Client: The site I want to bind is awkward: a mostly greasy helical surface, rich in alanine, valine and leucine, with charged and polar residues scattered among them. A binder must fill shallow hydrophobic ground without burying charge that has no partner. The target is a type VII secretion target from Saccharothrix, possibly one domain of it. Its sequence: MSINVNPGALRQAADDVDDAVASARENVVNSLEPSSTAASANPGWLSSGALAECRQAWSDHLVGVIERTAEAAEKLRESAKDYEDVERRVAEALDDLHWEAE
The binder is an 85-residue minibinder made of helices. Its starting sequence: SLVARIVEQYKAAGDLKRPEKAEILLALGLTYLLAGNEEAAAEIFHTLMDVIADDPDEEERMIATIESFAEALGVDPSSVLPPES

Predicted complex (target, then binder):
Amino acid sequence: MSINVNPGALRQAADDVDDAVASARENVVNSLEPSSTAASANPGWLSSGALAECRQAWSDHLVGVIERTAEAAEKLRESAKDYEDVERRVAEALDDLHWEAE
Amino acid sequence: SLVARIVEQYKAAGDLKRPEKAEILLALGLTYLLAGNEEAAAEIFHTLMDVIADDPDEEERMIATIESFAEALGVDPSSVLPPES
Repeated sequence: MSINVNPGALRQAADDVDDAVASARENVVNSLEPSSTAASANPGWLSSGALAECRQAWSDHLVGVIERTAEAAEKLRESAKDYEDVERRVAEALDDLHWEAE
Repeated sequence: SLVARIVEQYKAAGDLKRPEKAEILLALGLTYLLAGNEEAAAEIFHTLMDVIADDPDEEERMIATIESFAEALGVDPSSVLPPES
């Protein structure tokens, strides 16, 4: 059995990745602002003492991780488009063959 | 679940090379960890280990990266890394 790629499922996955990206960006940005009160809402994760010790270096690293994740959503959408294009070409080729249901 | 669907689509998508799939899964798992969702991050890291199971050098590098992030966030690495057997 092959697990067929469904373009709609790929797009849904890309949308869900974008949601995770947005949440991660918000948490990182809020935790790195010098006087951010929003960081207090998530004190155990992004405002831990471990993060505070190397804020600048970790800020660049975390943003890089988030940006690569956003690129993954784009790659999922590109794959969905490619599969739709293949499906269209197959359907057009079959239409040209003039099937006979006799 | 949503995470399982993402995993299945990455495994099924023939356009993505295996190393690119591994890097994407790593970034995705780390992003969920940064978002505060340890459960989703652990599920994605479990899938990452399955994807790279035949490359011990890559597995070692990915585990080291995950451990570094978890320690920086005050998360026990064993809570987000599968014991994988």

Consultant: One caution applies throughout: the structures and the binding outcomes alike are calculated, and nobody has measured them. The starting design is the current lead until a candidate is predicted to beat it.

Client: The first candidate has two changes, Ala72 to Gly and Ser78 to Ala. Binder Ala72, on helix 4, rests against target Trp58. Ser78 sits in a loop with no steady target contact. Can this variant out-bind the current lead?

Consultant: No, it is predicted to tie, so the lead stays as it was. Gly72 has almost no contact with Trp58, but binder Leu73 now leans on that tryptophan. Perhaps this makes up for the missing methyl group.

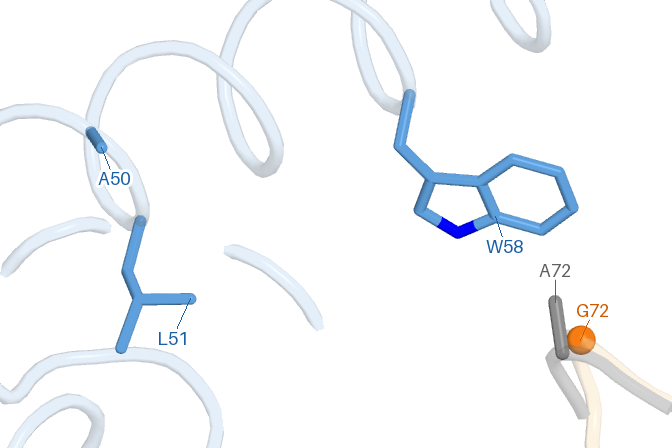
Ala72 to Gly, with the old side chain in gray, the new residue in orange and target residues Ala50, Leu51 and Trp58 in blue. Throughout, dashed lines are the polar contacts of just the one model drawn; the text counts only contacts that most of the models share.

Client: Next, Leu34 to Tyr with Phe69 to Leu. Leu34, in the middle of helix 2, touches target Ala24, Leu62 and Ile66, and its backbone hydrogen-bonds to Asn27. Phe69, on helix 4, covers Trp58, His61, Leu62 and Val65. Do these changes confer improved recognition of the target?

Consultant: No, recognition is predicted to worsen, and the lead is unchanged. The model doesn't place this complex reliably, so there are no trustworthy new contacts to explain the loss. Nor can it be divided between the two changes.

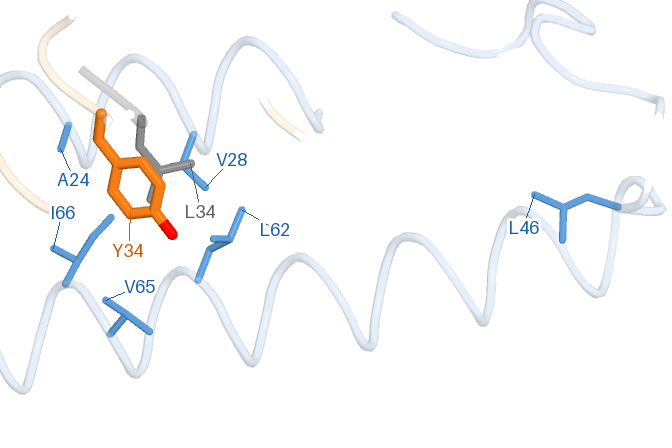
Leu34 to Tyr, drawn with target residues Ala24, Val28, Leu46, Leu62, Val65 and Ile66.

Client: Now a single change, Ala13 to Ile. Ala13 is in the loop after helix 1 and only grazes target Val5. Is the change deleterious to binding of the target?

Consultant: No, it is predicted to be advantageous, and Ile13 joins the lead. It reaches target Leu76, where the alanine had no contact. Nearby, binder Ile6 gains Val17, and the Tyr10 side chain gains a hydrogen bond to the backbone of Ala72. The likely reason is the larger greasy side chain, which covers more hydrophobic surface.

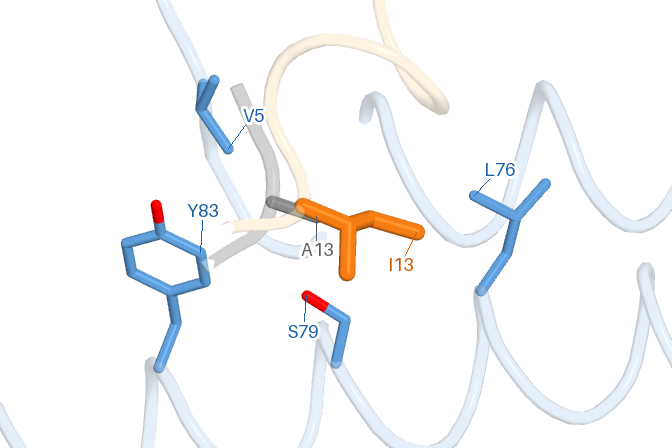
Ala13 to Ile, drawn with target residues Val5, Leu76, Ser79 and Tyr83.

Client: Leu34 again, this time to Ile, together with Glu59 to Gly. Leu34 still has the contacts you heard earlier, and Glu59, on helix 4, has no steady target contact. Is this pair something I'd regret ordering, binding-wise?

Consultant: No, it is predicted to improve binding, and both changes are carried forward. Ile34 keeps Ala24, Leu62 and the backbone hydrogen bond to Asn27, but gives up Ile66. Gly59 still touches nothing on the target. These contacts don't account for the gain, and neither change can claim it alone.

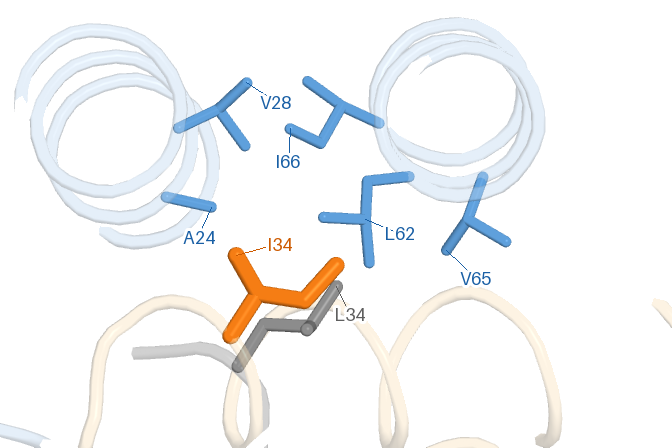
Leu34 to Ile, drawn with target residues Ala24, Val28, Leu62, Val65 and Ile66.

Client: Ile6 to Trp with Leu73 to Tyr. Ile6, on helix 1, lies against target Ala13 and Val17, while Leu73, on helix 4, touches Trp45. Could these changes weaken the interaction with the target?

Consultant: Yes, they likely weaken it, and by a large margin, so the lead keeps Ile6 and Leu73. Trp6 holds both old contacts and adds Leu76, and Tyr73 moves to Trp58. However, binder Gln9 loses Ala13, and Tyr10 loses both its packing against Ala72 and its hydrogen bond to that residue's backbone. One plausible reading is that the bulky tryptophan crowds its neighbors on helix 1, though the second change may contribute.

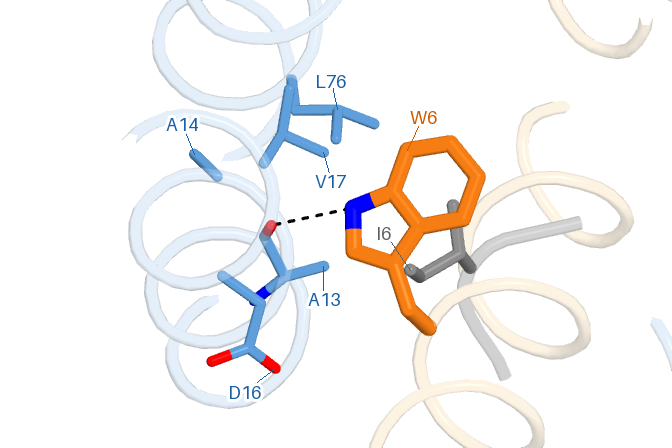
Ile6 to Trp, drawn with target residues Ala13, Ala14, Asp16, Val17 and Leu76.

Client: Leu2 to Lys with Phe69 to Tyr. Leu2, at the start of helix 1, sits against target Asp16. Phe69 still covers Trp58, His61, Leu62 and Val65. Can this variant out-bind the current lead?

Consultant: Yes, it is predicted to, and both changes join the lead. Lys2 stays beside Asp16, and Tyr69 keeps all four of its predecessor's contacts. A positive charge suits a spot next to an aspartate better than leucine does, which may be part of the gain, but the pair was not separated.

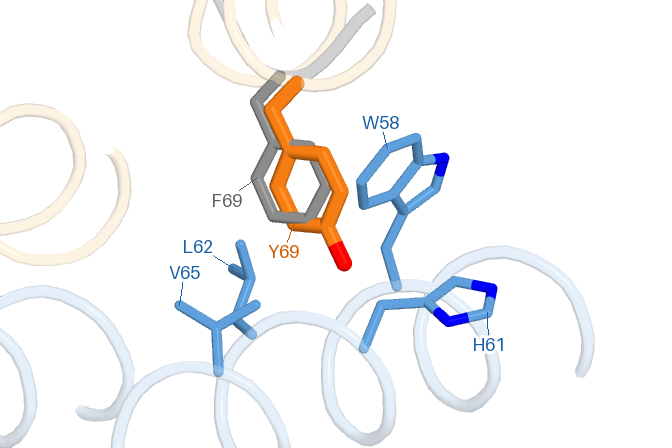
Phe69 to Tyr, drawn with target residues Trp58, His61, Leu62 and Val65.

Client: Leu16 to Pro, with Ile34 changed back to Leu. Leu16, in the loop before helix 2, just reaches target Lys75. Ile34 now touches Ala24, Leu62 and Ile66, with its backbone bonded to Asn27. Do these changes confer improved recognition?

Consultant: No, recognition is predicted to worsen, so the lead keeps Leu16 and Ile34. Leu34 reproduces every contact of Ile34, while Pro16 has no steady contact. Elsewhere, Tyr10 loses its hydrogen bond to the backbone of Ala73, and Ile24 loses Lys75. Nothing at position 34 itself explains the drop, and the share due to each change is unknown.

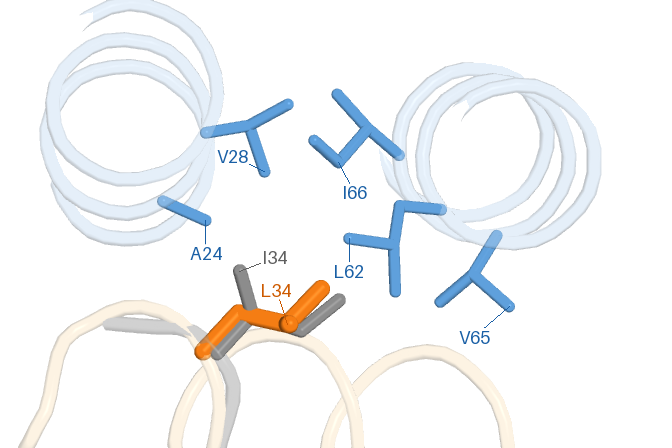
Ile34 to Leu, drawn with target residues Ala24, Val28, Leu62, Val65 and Ile66.

Client: Two neighbors at the start of helix 2: Ala27 to Glu and Leu28 to Arg. Ala27 offers a backbone hydrogen bond to target Thr69, and Leu28 presses on Val17. Is this pair deleterious to binding?

Consultant: Yes, it is predicted to be severely deleterious, and the lead is unchanged. Glu27 does form a salt bridge with target Arg68 and keeps the Thr69 bond, and Arg28 still touches Val17. Yet the whole pose shifts, and binder Lys2 and Ile6 both lose Asp16, with Ile6 losing Ala13 too. Setting a charged arginine against a valine is a likely cost, although the two changes came together.

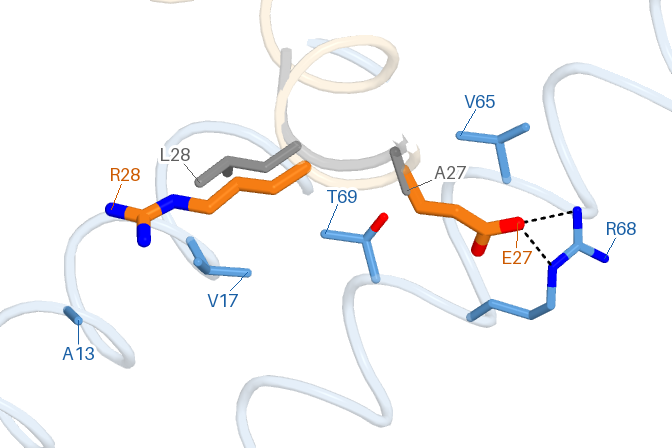
Ala27 to Glu and Leu28 to Arg, drawn with target residues Ala13, Val17, Val65, Arg68 and Thr69.

Client: Ala35 to Leu, alone. Ala35, on helix 2, nestles against target Ser23 and Ala24, and its backbone hydrogen-bonds to Asn27. Is it something I'd regret ordering?

Consultant: Not really; predicted binding is unchanged, and Ala35 stays in the lead. Leu35 adds Ala20 to the old pair of contacts, but the backbone bond to Asn27 disappears and binder Thr31 loses Val21. The extra greasy contact may simply be offset by those losses.

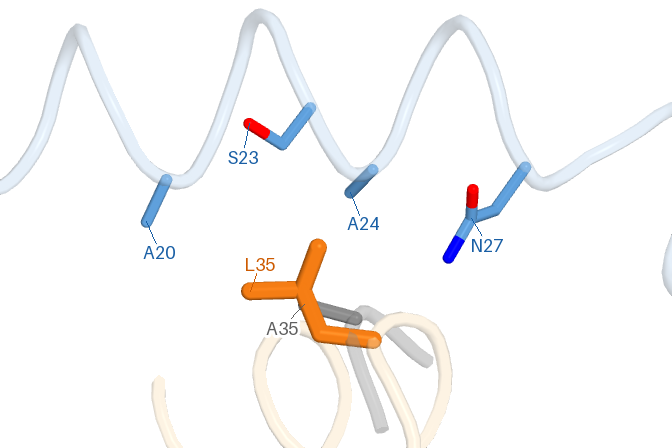
Ala35 to Leu, drawn with target residues Ala20, Ser23, Ala24 and Asn27.

Client: Tyr10 to Val. On helix 1, the Tyr10 side chain hydrogen-bonds to the backbone of target Ala72 and Ala73 and lies over Ala72 and Leu76. Could the change weaken the interaction?

Consultant: Unlikely; it is expected to strengthen it, and Val10 enters the lead. Val10 keeps only Leu76. Ile6 also loses Val17 and Ile24 loses Lys75, while the backbone of binder Ala12 gains a hydrogen bond to Tyr83. With more contacts lost than gained, the list doesn't explain the improvement. A smaller side chain may just fit this spot more easily.

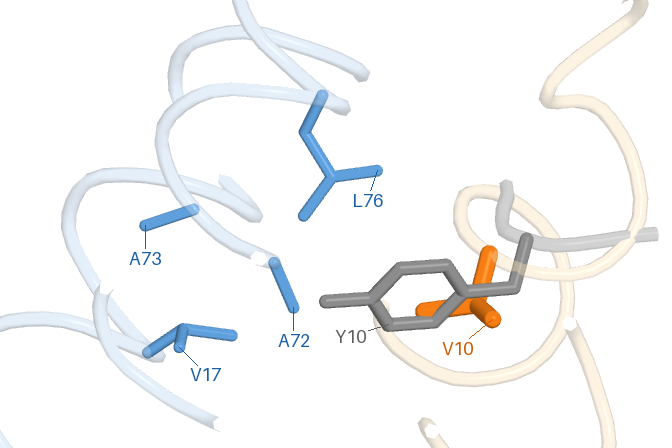
Tyr10 to Val, drawn with target residues Val17, Ala72, Ala73 and Leu76.

Client: Arg5 to Asn with Ser68 to Gly. Arg5, on helix 1, just brushes target Ile3, and Ser68, on helix 4, touches Trp58. Can this variant out-bind the current lead?

Consultant: No, it is predicted to tie, so neither change is kept. The Asn5 side chain hydrogen-bonds to the backbone of target Ala9, while Gly68 makes no steady contact. Around them, Ile6 regains Val17 and Leu73 trades Leu62 for Trp58, but Tyr69 loses His61. Gains and losses seem to balance.

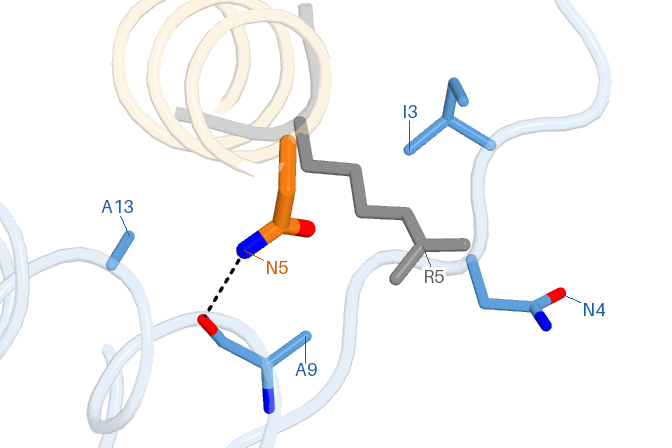
Arg5 to Asn, drawn with target residues Ile3, Asn4, Ala9 and Ala13.

Client: Back to helix 4, with Ala72 to Val. Ala72 still sits against target Trp58. Does the larger side chain confer improved recognition?

Consultant: No; recognition is predicted to be unaffected, and Ala72 remains. Val72 touches the same tryptophan, and binder Arg5 picks up Ile3. The added bulk brings no new target residue within reach of position 72, which fits the flat result.

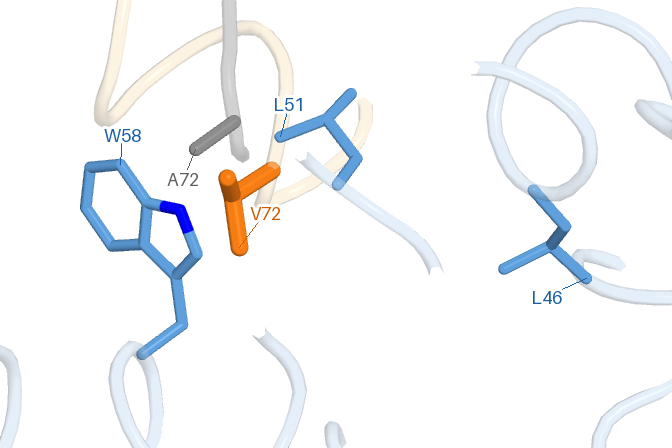
Ala72 to Val, drawn with target residues Leu46, Leu51 and Trp58.

Client: And Ala72 to Gly by itself, now in the current lead, where the alanine has the same Trp58 contact. Is that deleterious?

Consultant: No, it is predicted to be neutral, and the lead again keeps Ala72. Gly72 all but loses Trp58, and Leu73 moves onto it, as it did when this change came with Ser78 to Ala. That neighbor probably covers for the missing side chain.

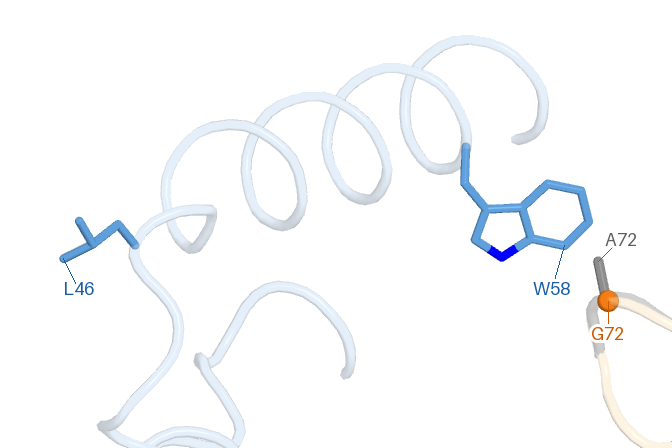
Ala72 to Gly in the current lead, drawn with target residues Leu46 and Trp58.

Client: Ser1 to Ile with Gln9 to Trp. Ser1, at the very start of the chain, has no steady contact. The Gln9 side chain, on helix 1, hydrogen-bonds to the backbone of target Asn4 and packs among Val5, Ala9, Leu10 and Ala13. Is this pair something I'd regret ordering?

Consultant: Probably; binding is predicted to get far worse, and the lead keeps Ser1 and Gln9. Trp9 holds Leu10 and Ala13 and adds Leu76, but loses Val5, Ala9 and the hydrogen bond to Asn4. Val10 also loses Leu76, and Ala12 loses its bond to Tyr83. Tryptophan is probably too large here and can't replace the glutamine's polar contact, though Ile1 came along with it.

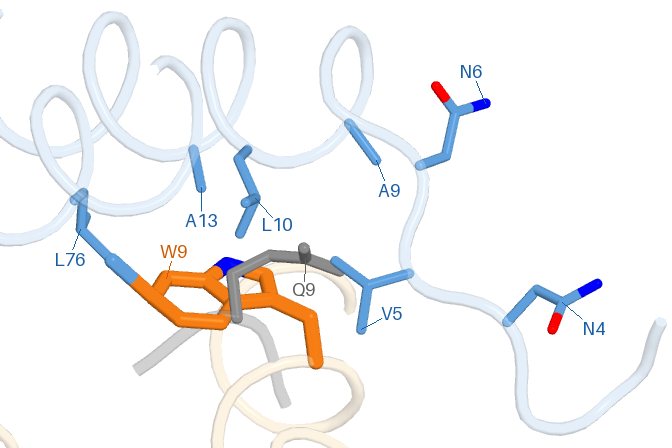
Gln9 to Trp, drawn with target residues Asn4, Val5, Asn6, Ala9, Leu10, Ala13 and Leu76.

Client: Ala27 to Asn with Ile63 to Arg. Ala27 still contributes its backbone bond to target Thr69, and Ile63, on helix 4, has no steady target contact. Could these changes weaken the interaction?

Consultant: Unlikely; they are expected to strengthen it, and both are carried forward. The Asn27 side chain hydrogen-bonds to target Arg68, and the backbone bond to Thr69 survives. Arg63 still touches nothing on the target. A polar side chain beside an arginine is a sensible match and may explain the gain, but Arg63 can't be ruled out as a contributor.

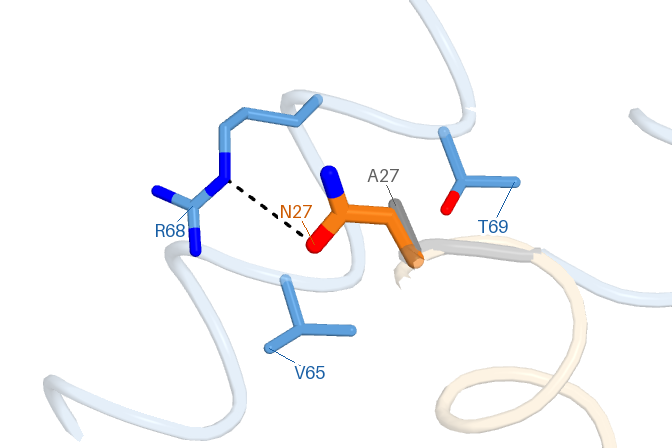
Ala27 to Asn, drawn with target residues Val65, Arg68 and Thr69.

Client: Ile13 to Asn. In the lead, Ile13 lies against target Lys75 and Leu76. Can the asparagine variant out-bind it?

Consultant: No, it is predicted to tie, so Ile13 stays. Asn13 swaps the greasy contacts for a hydrogen bond to Ser79. Binder Arg5 forms a salt bridge with Asp16, Ile6 gains Val17, and the Gly14 backbone bonds to Tyr83, while Ala12 loses Val5. The new polar contacts may pay for the lost hydrophobic ones.

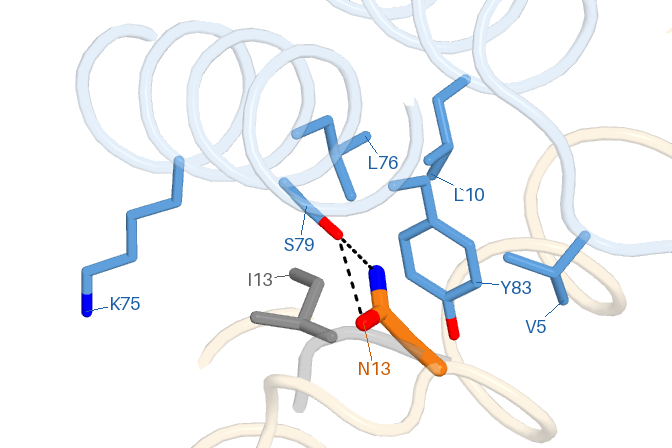
Ile13 to Asn, drawn with target residues Val5, Leu10, Lys75, Leu76, Ser79 and Tyr83.

Client: So which design finishes as the overall best?

Consultant: The one that carries Lys2, Val10, Ile13, Asn27, Ile34, Gly59, Arg63 and Tyr69. It is predicted to bind far better than the starting design, with a confidently modelled interface. Its sequence: SKVARIVEQVKAIGDLKRPEKAEILLNLGLTYLIAGNEEAAAEIFHTLMDVIADDPDEGERMRATIESYAEALGVDPSSVLPPES

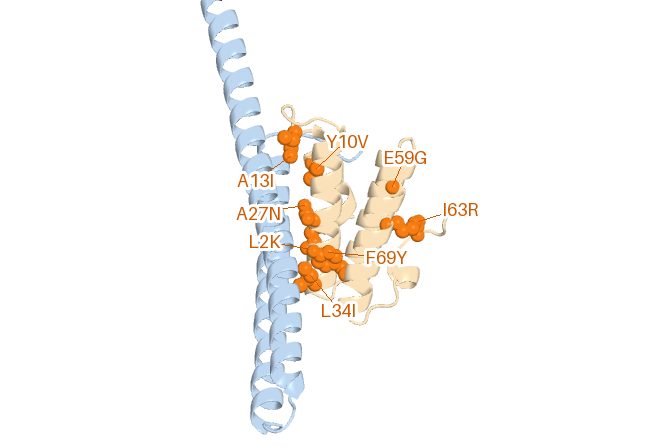
The whole final complex, with the target in pale blue, the binder in pale orange and the side chains that differ from the start as orange spheres.

Client: What does this target want from a binder?

Consultant: The predictions favor a helix 1 of modest side chains. Ile6 lies against Ala13 and Asp16, Gln9 combines packing with a hydrogen bond to the backbone of Asn4, and Val10 does better than tyrosine. Tryptophan at 6 or 9 goes with heavy predicted losses, each time alongside a second change. Lysine at 2 suits Asp16, though it arrived with Tyr69.

At 13, isoleucine beats alanine and asparagine matches isoleucine, so that loop accepts either a greasy contact or a polar one.

On helix 2, keep Leu28 on Val17 and a medium-sized greasy residue at 34, where isoleucine is favored over leucine, if only in paired changes. Asparagine at 27 suits Arg68. Glutamate there also reached Arg68, but in a candidate that put arginine at 28, so its own effect is unknown. Position 35 takes alanine or leucine equally well.

On helix 4, an aromatic at 69 covers Trp58, His61, Leu62 and Val65; the one candidate with leucine there fared worse, again with a second change. Position 72 tolerates glycine, alanine or valine, so there is little to gain from it.

Above all, avoid oversized side chains on helix 1 and charge set against the greasy patch, and don't judge a change by its contacts alone. Several of these predicted gains came without any clear gain in contacts.